Nanobody CDR replacements against a plant cold shock domain

The target is a CSD domain-containing protein from Viridiplantae, possibly one domain of a longer protein; cold shock domains are known for binding nucleic acids.

Target sequence: MGENRMTGKVKWFDDQKGYGFISPDDGGDDLFVHQSSIRSEGFRSLADGEEVEYVVESSEGRPKAIEVTGPNGNPFMQDNFS

The target site combines strand residues K11, W12, Y19, F21, F32, R62, P63 and K64 with loop residues K17, D29, D30, D48 and G61. It therefore offers exposed aromatic rings, a basic patch and several acidic loop positions. The binder is a nanobody of 124 residues, numbered sequentially along the chain. All replacements fall in its third CDR loop (CDR3), except those at position 53, in CDR2.

Starting binder: QVQLVESGGGSVQAGGSLRLSCAASGSGSSIVVMAWFRQAPGKGREGVAVIAKKKLMADAVKGRFTISQDNAKNTLYLQMNSLKPEDTAMYYCAAPDYELGYSWKFYEEFFDYWGQGTQVTVSS

In silico complex, binder last:
Amino acid sequence: MGENRMTGKVKWFDDQKGYGFISPDDGGDDLFVHQSSIRSEGFRSLADGEEVEYVVESSEGRPKAIEVTGPNGNPFMQDNFS
Amino acid sequence: QVQLVESGGGSVQAGGSLRLSCAASGSGSSIVVMAWFRQAPGKGREGVAVIAKKKLMADAVKGRFTISQDNAKNTLYLQMNSLKPEDTAMYYCAAPDYELGYSWKFYEEFFDYWGQGTQVTVSS
Repeated sequence: MGENRMTGKVKWFDDQKGYGFISPDDGGDDLFVHQSSIRSEGFRSLADGEEVEYVVESSEGRPKAIEVTGPNGNPFMQDNFS
Repeated sequence: QVQLVESGGGSVQAGGSLRLSCAASGSGSSIVVMAWFRQAPGKGREGVAVIAKKKLMADAVKGRFTISQDNAKNTLYLQMNSLKPEDTAMYYCAAPDYELGYSWKFYEEFFDYWGQGTQVTVSS
């Protein structure tokens, strides 16, 4: 019904691999994040050290971050560093 | 680019010991995670042990194998004691580009660099 959104910081994300890991603020195990779970108006990517919100999904006991947004549930804006 | 070279394999009787080494070399990203995988004939490649901030050992080898590292020589070791015939396999050293979450460290698809392997054969 309702969802518990968690907060954390991006440990790393690799655009070519299409995935990375998030370090939860509560000190739990790092969470896998796939680009398809990133909420963005543009290219689905994350920057190292970026603050994020997400929902934890455990599939077969393996924690993943889904519905990944910026702080306060805000979608990411496109980054023009390319 | 990271290059990994395993050594120390061989034939041994059940109950014996072997020590595998993996020399890491090359330029590029710092190696913060290293692992041993093994592949028995006709089977998939499976994780054996991982060293990072914490050490992880597969259930099948806990208490018998020990993973360690010599920072001065960029060398990873696998001490294998009380060897059993089911330990017979090609053993591989591996490393990813990036640190992985604890629950994900035994999945070969997340490892980017691999050695050629060293054969371990345990006879009864």

Structures and outcomes alike are computed, not measured: they come from a model's own judgement of the interface, and real binding is unknown. The starting design, the first incumbent, has no reliably placed interface.

The first mutant combines Y to R at position 98 with Y to V at position 107, both in CDR3. Neither tyrosine can be assigned a contact, because the starting pose is uncertain. All told, the Y98R, Y107V mutant is predicted to bind the target more strongly, and it becomes the incumbent. R98 now lies against target W12, and V107 against target R62. A likely contribution is the arginine's long, charged side chain, which can cover an aromatic ring, but the two replacements are not separated.

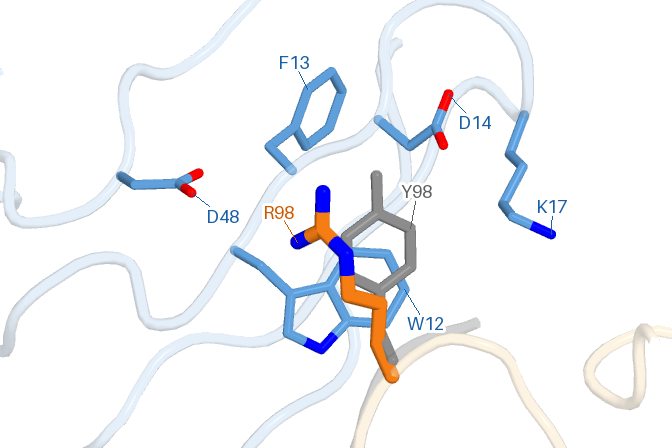
Close-up of Y98R, with the old side chain gray, the new one orange and target residues W12, F13, D14, K17 and D48 blue. These views use one predicted model apiece and draw its polar contacts as dashes; some don't hold up in repeat predictions, and the text doesn't count them.

The next mutant carries S to A at position 103 and F to L at position 110. In the incumbent, S103 contacts target R62 and its backbone hydrogen-bonds to that residue, while F110 sits among target Y19, F21 and F32. As a result of S103A and F110L, predicted affinity toward the target is gained, and the pair is carried forward. A103 still contacts R62, but its backbone now hydrogen-bonds to D29; L110 keeps all three aromatic neighbors. Leucine may simply fit this greasy pocket better than the larger phenylalanine, though the pair leaves credit unassigned.

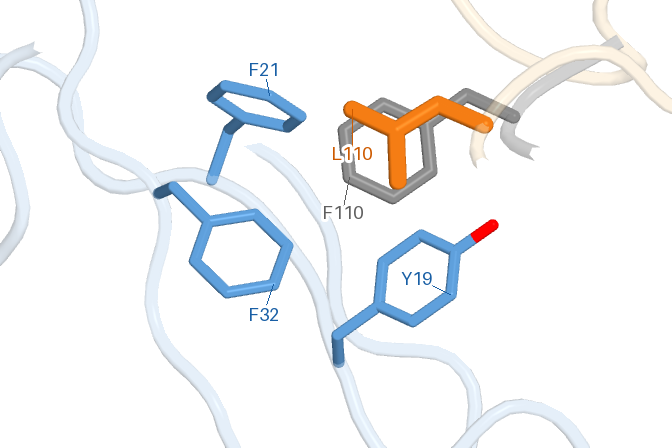
Close-up of F110L with target residues Y19, F21 and F32.

G to L at position 101 is then paired with V to T at position 107. G101 makes only slight contact with target F21, D29 and D30, and V107 rests on R62. With G101L and V107T, the binder appears in the model to bind the target much less tightly, so the incumbent stays. Neither new residue has a dependable placement. Leucine adds bulk where glycine has no side chain, which may disturb the loop; threonine also makes position 107 more polar.

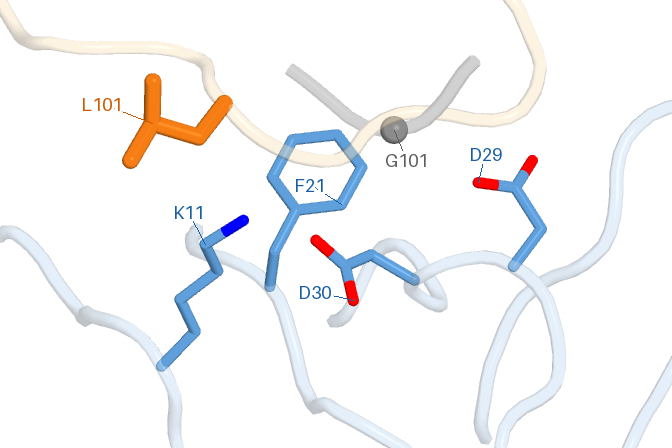
Close-up of G101L, laid onto the earlier design's pose, with target residues K11, F21, D29 and D30.

Another mutant joins D to L at position 97 and R to K at position 98. D97 lies against target K17, and R98 covers W12. Bottom line on D97L and R98K: much poorer predicted binding, and the incumbent is retained. The model no longer places either residue with confidence. One plausible reason is that leucine removes the negative charge facing K17. Lysine keeps the positive charge at 98, so its share in the loss is unclear.

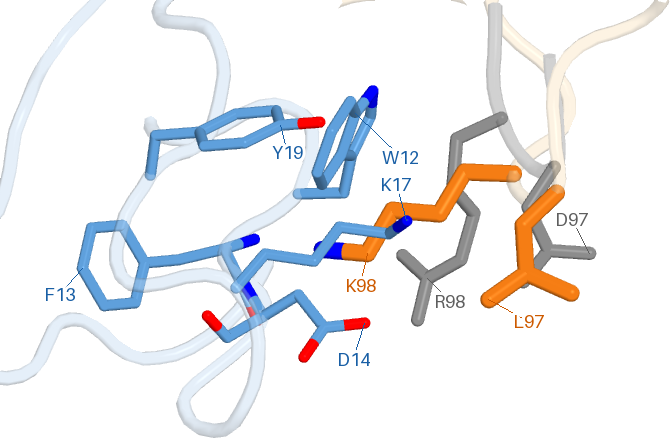
Close-up of R98K and D97L, laid onto the earlier design's pose, with target residues W12, F13, D14, K17 and Y19.

R to F at position 98 comes with E to F at position 109. R98 again starts against W12, whereas E109 only grazes target Y19. In this model, R98F with E109F appears to leave the binder far worse at binding the target; the incumbent is unchanged. The interface loses its confident placement. Phenylalanine is aromatic but uncharged, so an aromatic side chain at 98 does not appear to replace arginine, although E109F may share the blame.

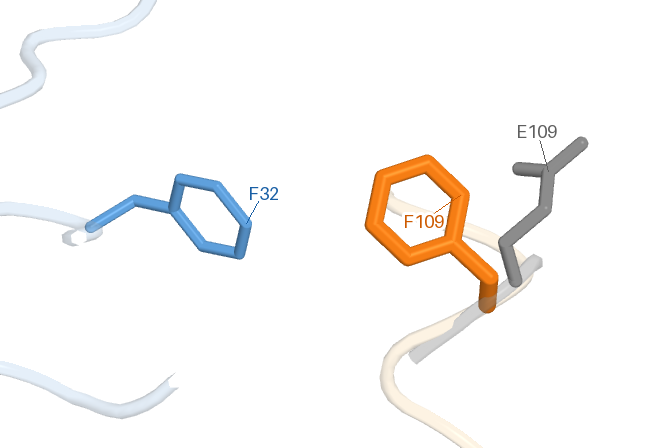
Close-up of E109F, laid onto the earlier design's pose, with target residue F32.

The following mutant has L to F at position 100 and Y to R at position 102. L100 contacts target F21, and the backbone of Y102 hydrogen-bonds to D29. Predicted binding after L100F and Y102R is much weaker, and the incumbent stands. Yet F100 still meets F21, and R102 keeps the backbone bond to D29. These contacts do not explain the size of the loss.

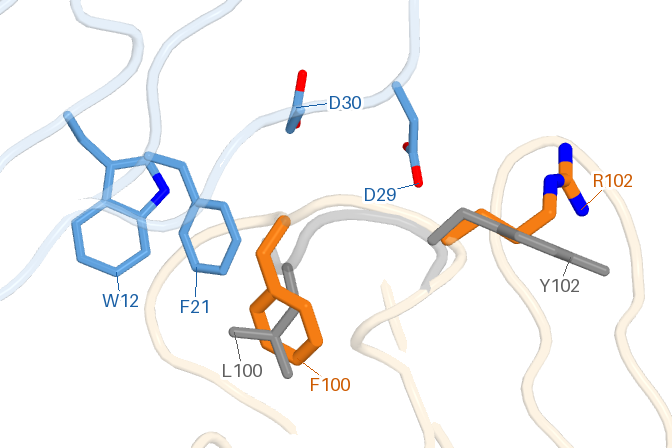
Close-up of L100F and Y102R with target residues W12, F21, D29 and D30.

Y to F at position 102 is next combined with L to F at position 110. Y102 offers its backbone hydrogen bond to D29, and L110 lies among Y19, F21 and F32. All told, the Y102F, L110F mutant is predicted to bind the target more weakly, and it is not carried forward. Both sets of contacts survive, so the contact pattern gives no reason. The result does agree with the earlier exchange at 110, where leucine was in the favored pair and phenylalanine in the design it replaced.

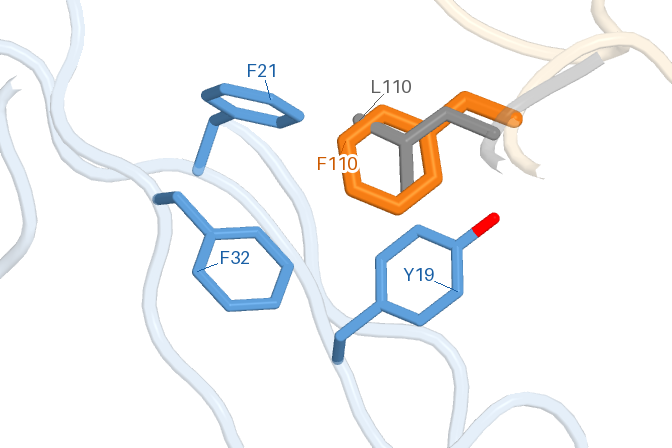
Close-up of L110F with target residues Y19, F21 and F32.

G to Y at position 101 is tried with L to Y at position 110. G101 has its slight contact with F21, D29 and D30, and L110 its three aromatic neighbors. As a result of G101Y and L110Y, predicted affinity toward the target is largely lost, leaving the incumbent in place. Neither tyrosine is placed confidently. As with leucine at 101, added bulk at the glycine is a possible cause, but tyrosine also brings a polar group to position 110.

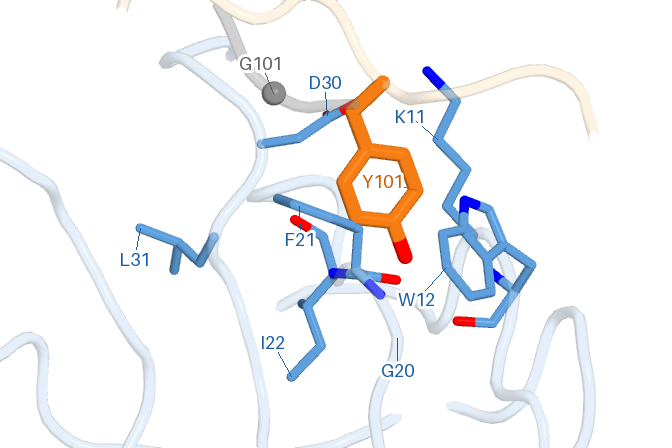
Close-up of G101Y, laid onto the earlier design's pose, with target residues K11, W12, G20, F21, I22, D30 and L31.

K to L at position 105 and F to Y at position 111 form the next mutant. Neither K105 nor F111 has a lasting contact with the target. With K105L and F111Y, the binder is predicted to bind the target more tightly, and this mutant becomes the incumbent. The new side chains do not touch the target consistently either. Elsewhere, the backbone bonds from Y102 and A103 to D29 disappear, and binder K53 comes near target K11, a pairing of like charges. None of this accounts for the gain; an effect within the binder is possible but not shown.

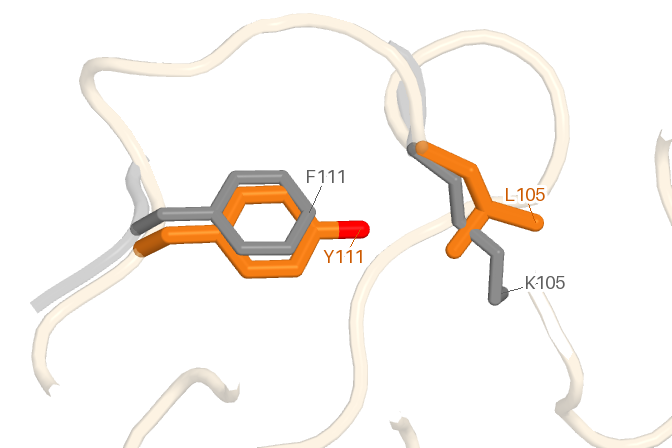
Close-up of K105L and F111Y, where no target residue is close enough to be drawn.

G to Y at position 101 returns, now with A to S at position 103. In the new incumbent, G101 lightly meets F21 and D30, and A103 contacts R62. Bottom line on G101Y and A103S: much poorer predicted binding, so the incumbent remains. Y101 gains contacts with K11, F21 and D30, and the S103 side chain hydrogen-bonds to the backbone of G61 while still touching R62. However, binder E99 loses its salt bridge with K11. The bulky tyrosine may interfere with that charge pairing, at a cost its new contacts do not repay.

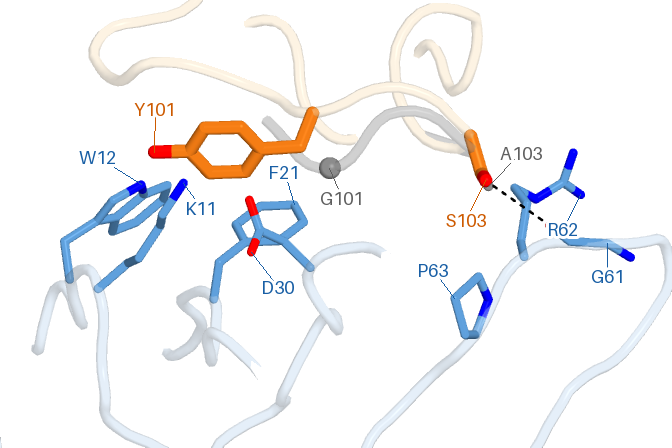
Close-up of A103S and G101Y with target residues K11, W12, F21, D30, G61, R62 and P63.

A to E at position 103 is paired with D to G at position 112. A103 rests on R62, and D112 forms a salt bridge with target K17. In this model, A103E with D112G appears to leave the binder worse at binding the target, and the incumbent is kept. E103 touches R62 and P63 and gains a backbone hydrogen bond to R62, but brings its negative charge near D29. G112 cannot bridge to K17, and binder D97 moves near target D14. Less favorable charge pairing is the likely reason, with the two replacements unresolved.

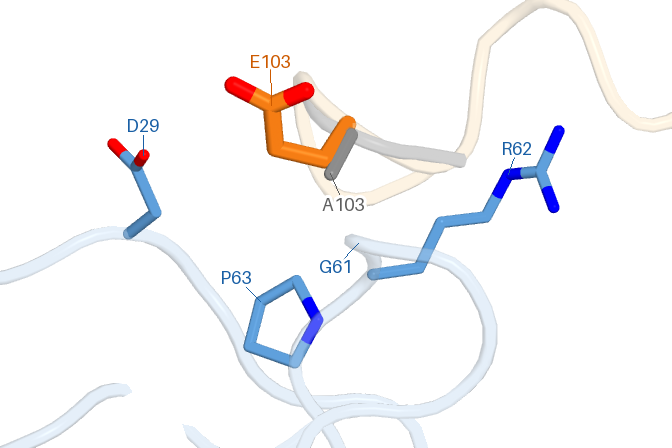
Close-up of A103E with target residues D29, G61, R62 and P63.

K to D at position 53, in CDR2, accompanies W to Y at position 104. K53 lies near like-charged K11; W104 covers F21, F32, R62 and P63, and its side chain hydrogen-bonds to the P63 backbone. Predicted binding after K53D and W104Y is about the same, and the incumbent is not displaced. D53 has no lasting target contact, while Y104 preserves every contact of the tryptophan. Tyrosine, also aromatic and able to hydrogen-bond, seems a workable substitute here.

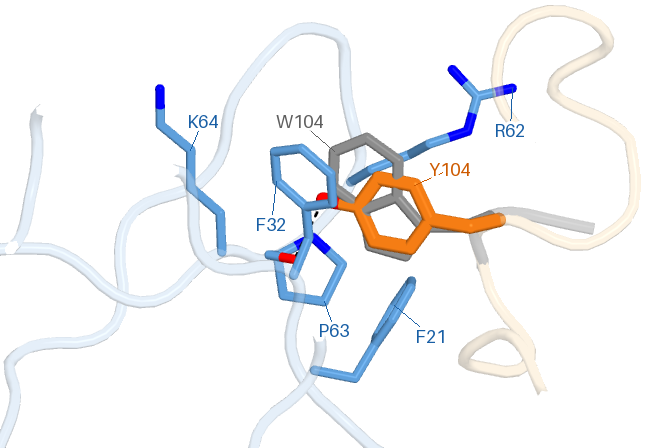
Close-up of W104Y with target residues F21, F32, R62, P63 and K64.

E to D at position 99 is combined with A to S at position 103. E99 contacts K11, forms a salt bridge with it and makes a backbone hydrogen bond to W12; A103 lies on R62. All told, the E99D, A103S mutant is predicted to bind the target about equally well, and the incumbent stays. D99 keeps all these interactions despite coming near D30, and S103 adds a backbone hydrogen bond to R62. Retaining the negative charge opposite K11 probably explains the tolerance.

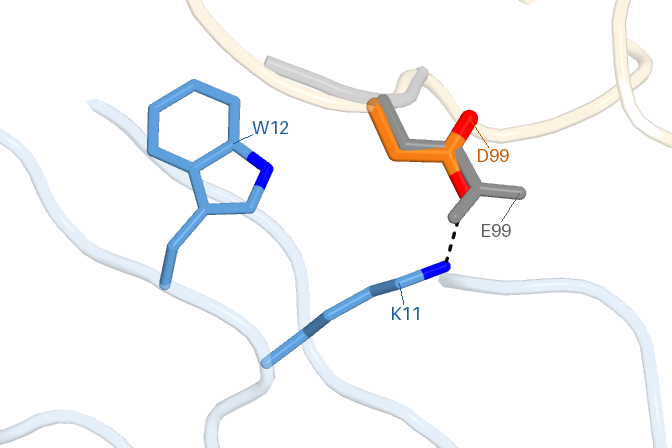
Close-up of E99D with target residues K11 and W12.

Y to K at position 102 is joined by L to I at position 110. Y102 has only marginal contact with D29, and L110 now rests on Y19. As a result of Y102K and L110I, predicted affinity toward the target is lost, and neither replacement is kept. K102 is no more engaged with D29, I110 reaches both Y19 and F21, and W104 also meets K64. The added contacts leave the loss unexplained.

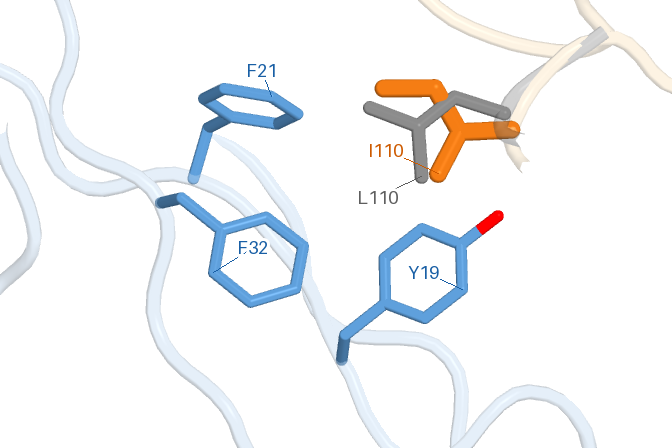
Close-up of L110I with target residues Y19, F21 and F32.

K to R at position 53 is tested with R to G at position 98. K53 is near K11, while R98 covers W12 and forms a salt bridge with D48. With K53R and R98G, the binder appears in the model to bind the target much less tightly, so the incumbent holds. Neither replacement is confidently placed. Glycine has no side chain to supply either R98 interaction, a probable cause, though K53R is not isolated.

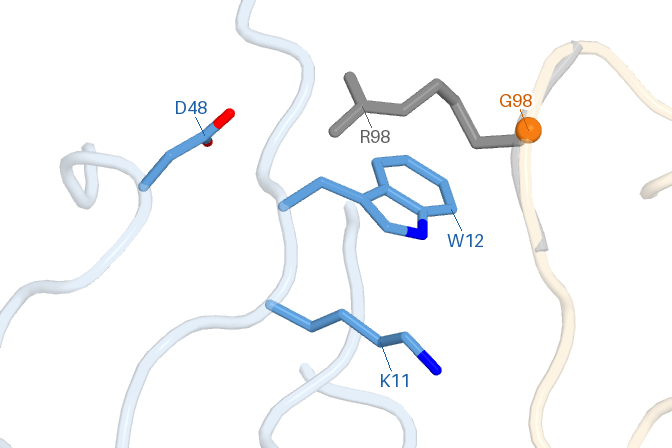
Close-up of R98G, laid onto the earlier design's pose, with target residues K11, W12 and D48.

D to E at position 97 is made together with E to R at position 109. D97 forms a salt bridge with K17, and E109 just reaches Y19. Bottom line on D97E and E109R: predicted binding essentially unaffected, with the incumbent retained. E97 preserves the salt bridge, though it also nears D14; R109 keeps the marginal contact, and A103 additionally meets P63. The conserved negative charge at 97 plausibly explains the tolerance.

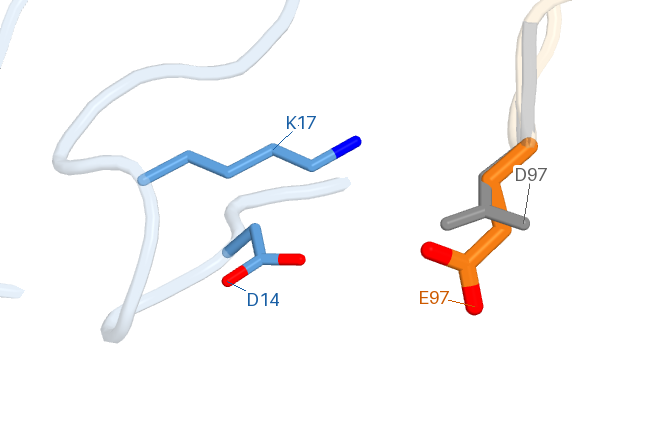
Close-up of D97E with target residues D14 and K17.

The overall best is thus the incumbent carrying Y98R, Y107V, S103A, F110L, K105L and F111Y. It is predicted to bind far better than the starting design, with a confidently modelled interface.

Final binder: QVQLVESGGGSVQAGGSLRLSCAASGSGSSIVVMAWFRQAPGKGREGVAVIAKKKLMADAVKGRFTISQDNAKNTLYLQMNSLKPEDTAMYYCAAPDRELGYAWLFVEELYDYWGQGTQVTVSS

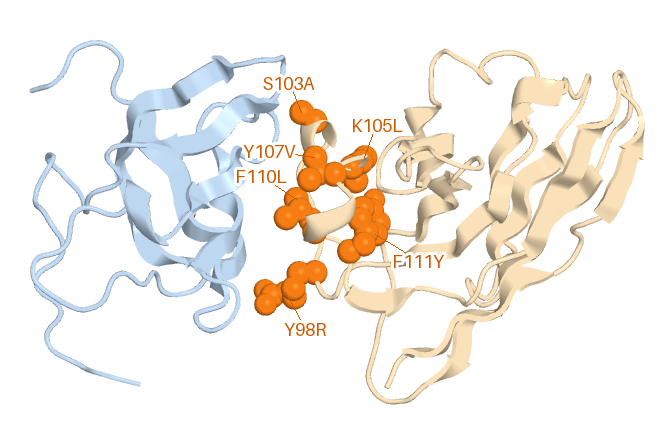
The whole final complex, with the target pale blue, the binder pale orange and the side chains that differ from the start shown as orange spheres.

For this target, the predictions favor a CDR3 that matches charges around an aromatic surface. Acidic side chains suit positions 97 and 99, facing K17 and K11: aspartate and glutamate are both tolerated at each. D112 also pairs with K17, but its only replacement came with another. Arginine is the best choice seen at 98, against W12 and D48; lysine, phenylalanine and glycine all appear in much weaker pairs, so neither charge nor aromaticity alone seems enough.

Position 104 favors a large aromatic residue that can hydrogen-bond, either tryptophan or tyrosine, over F21, F32, R62 and P63. Leucine is favored at 110 beside Y19, as phenylalanine, tyrosine and isoleucine all sit in weaker designs, and L100 is best kept against F21. Small residues suit 103, near R62, where alanine and serine can both serve and glutamate looks risky beside D29. Valine at 107 is supported only in combination.

The predictions advise against bulk at G101, which accompanies a large loss in every pair tried, and against giving up the acids that face the target's lysines. They also caution that extra contacts do not guarantee stronger predicted binding. Because every mutant changes two positions, these preferences remain provisional.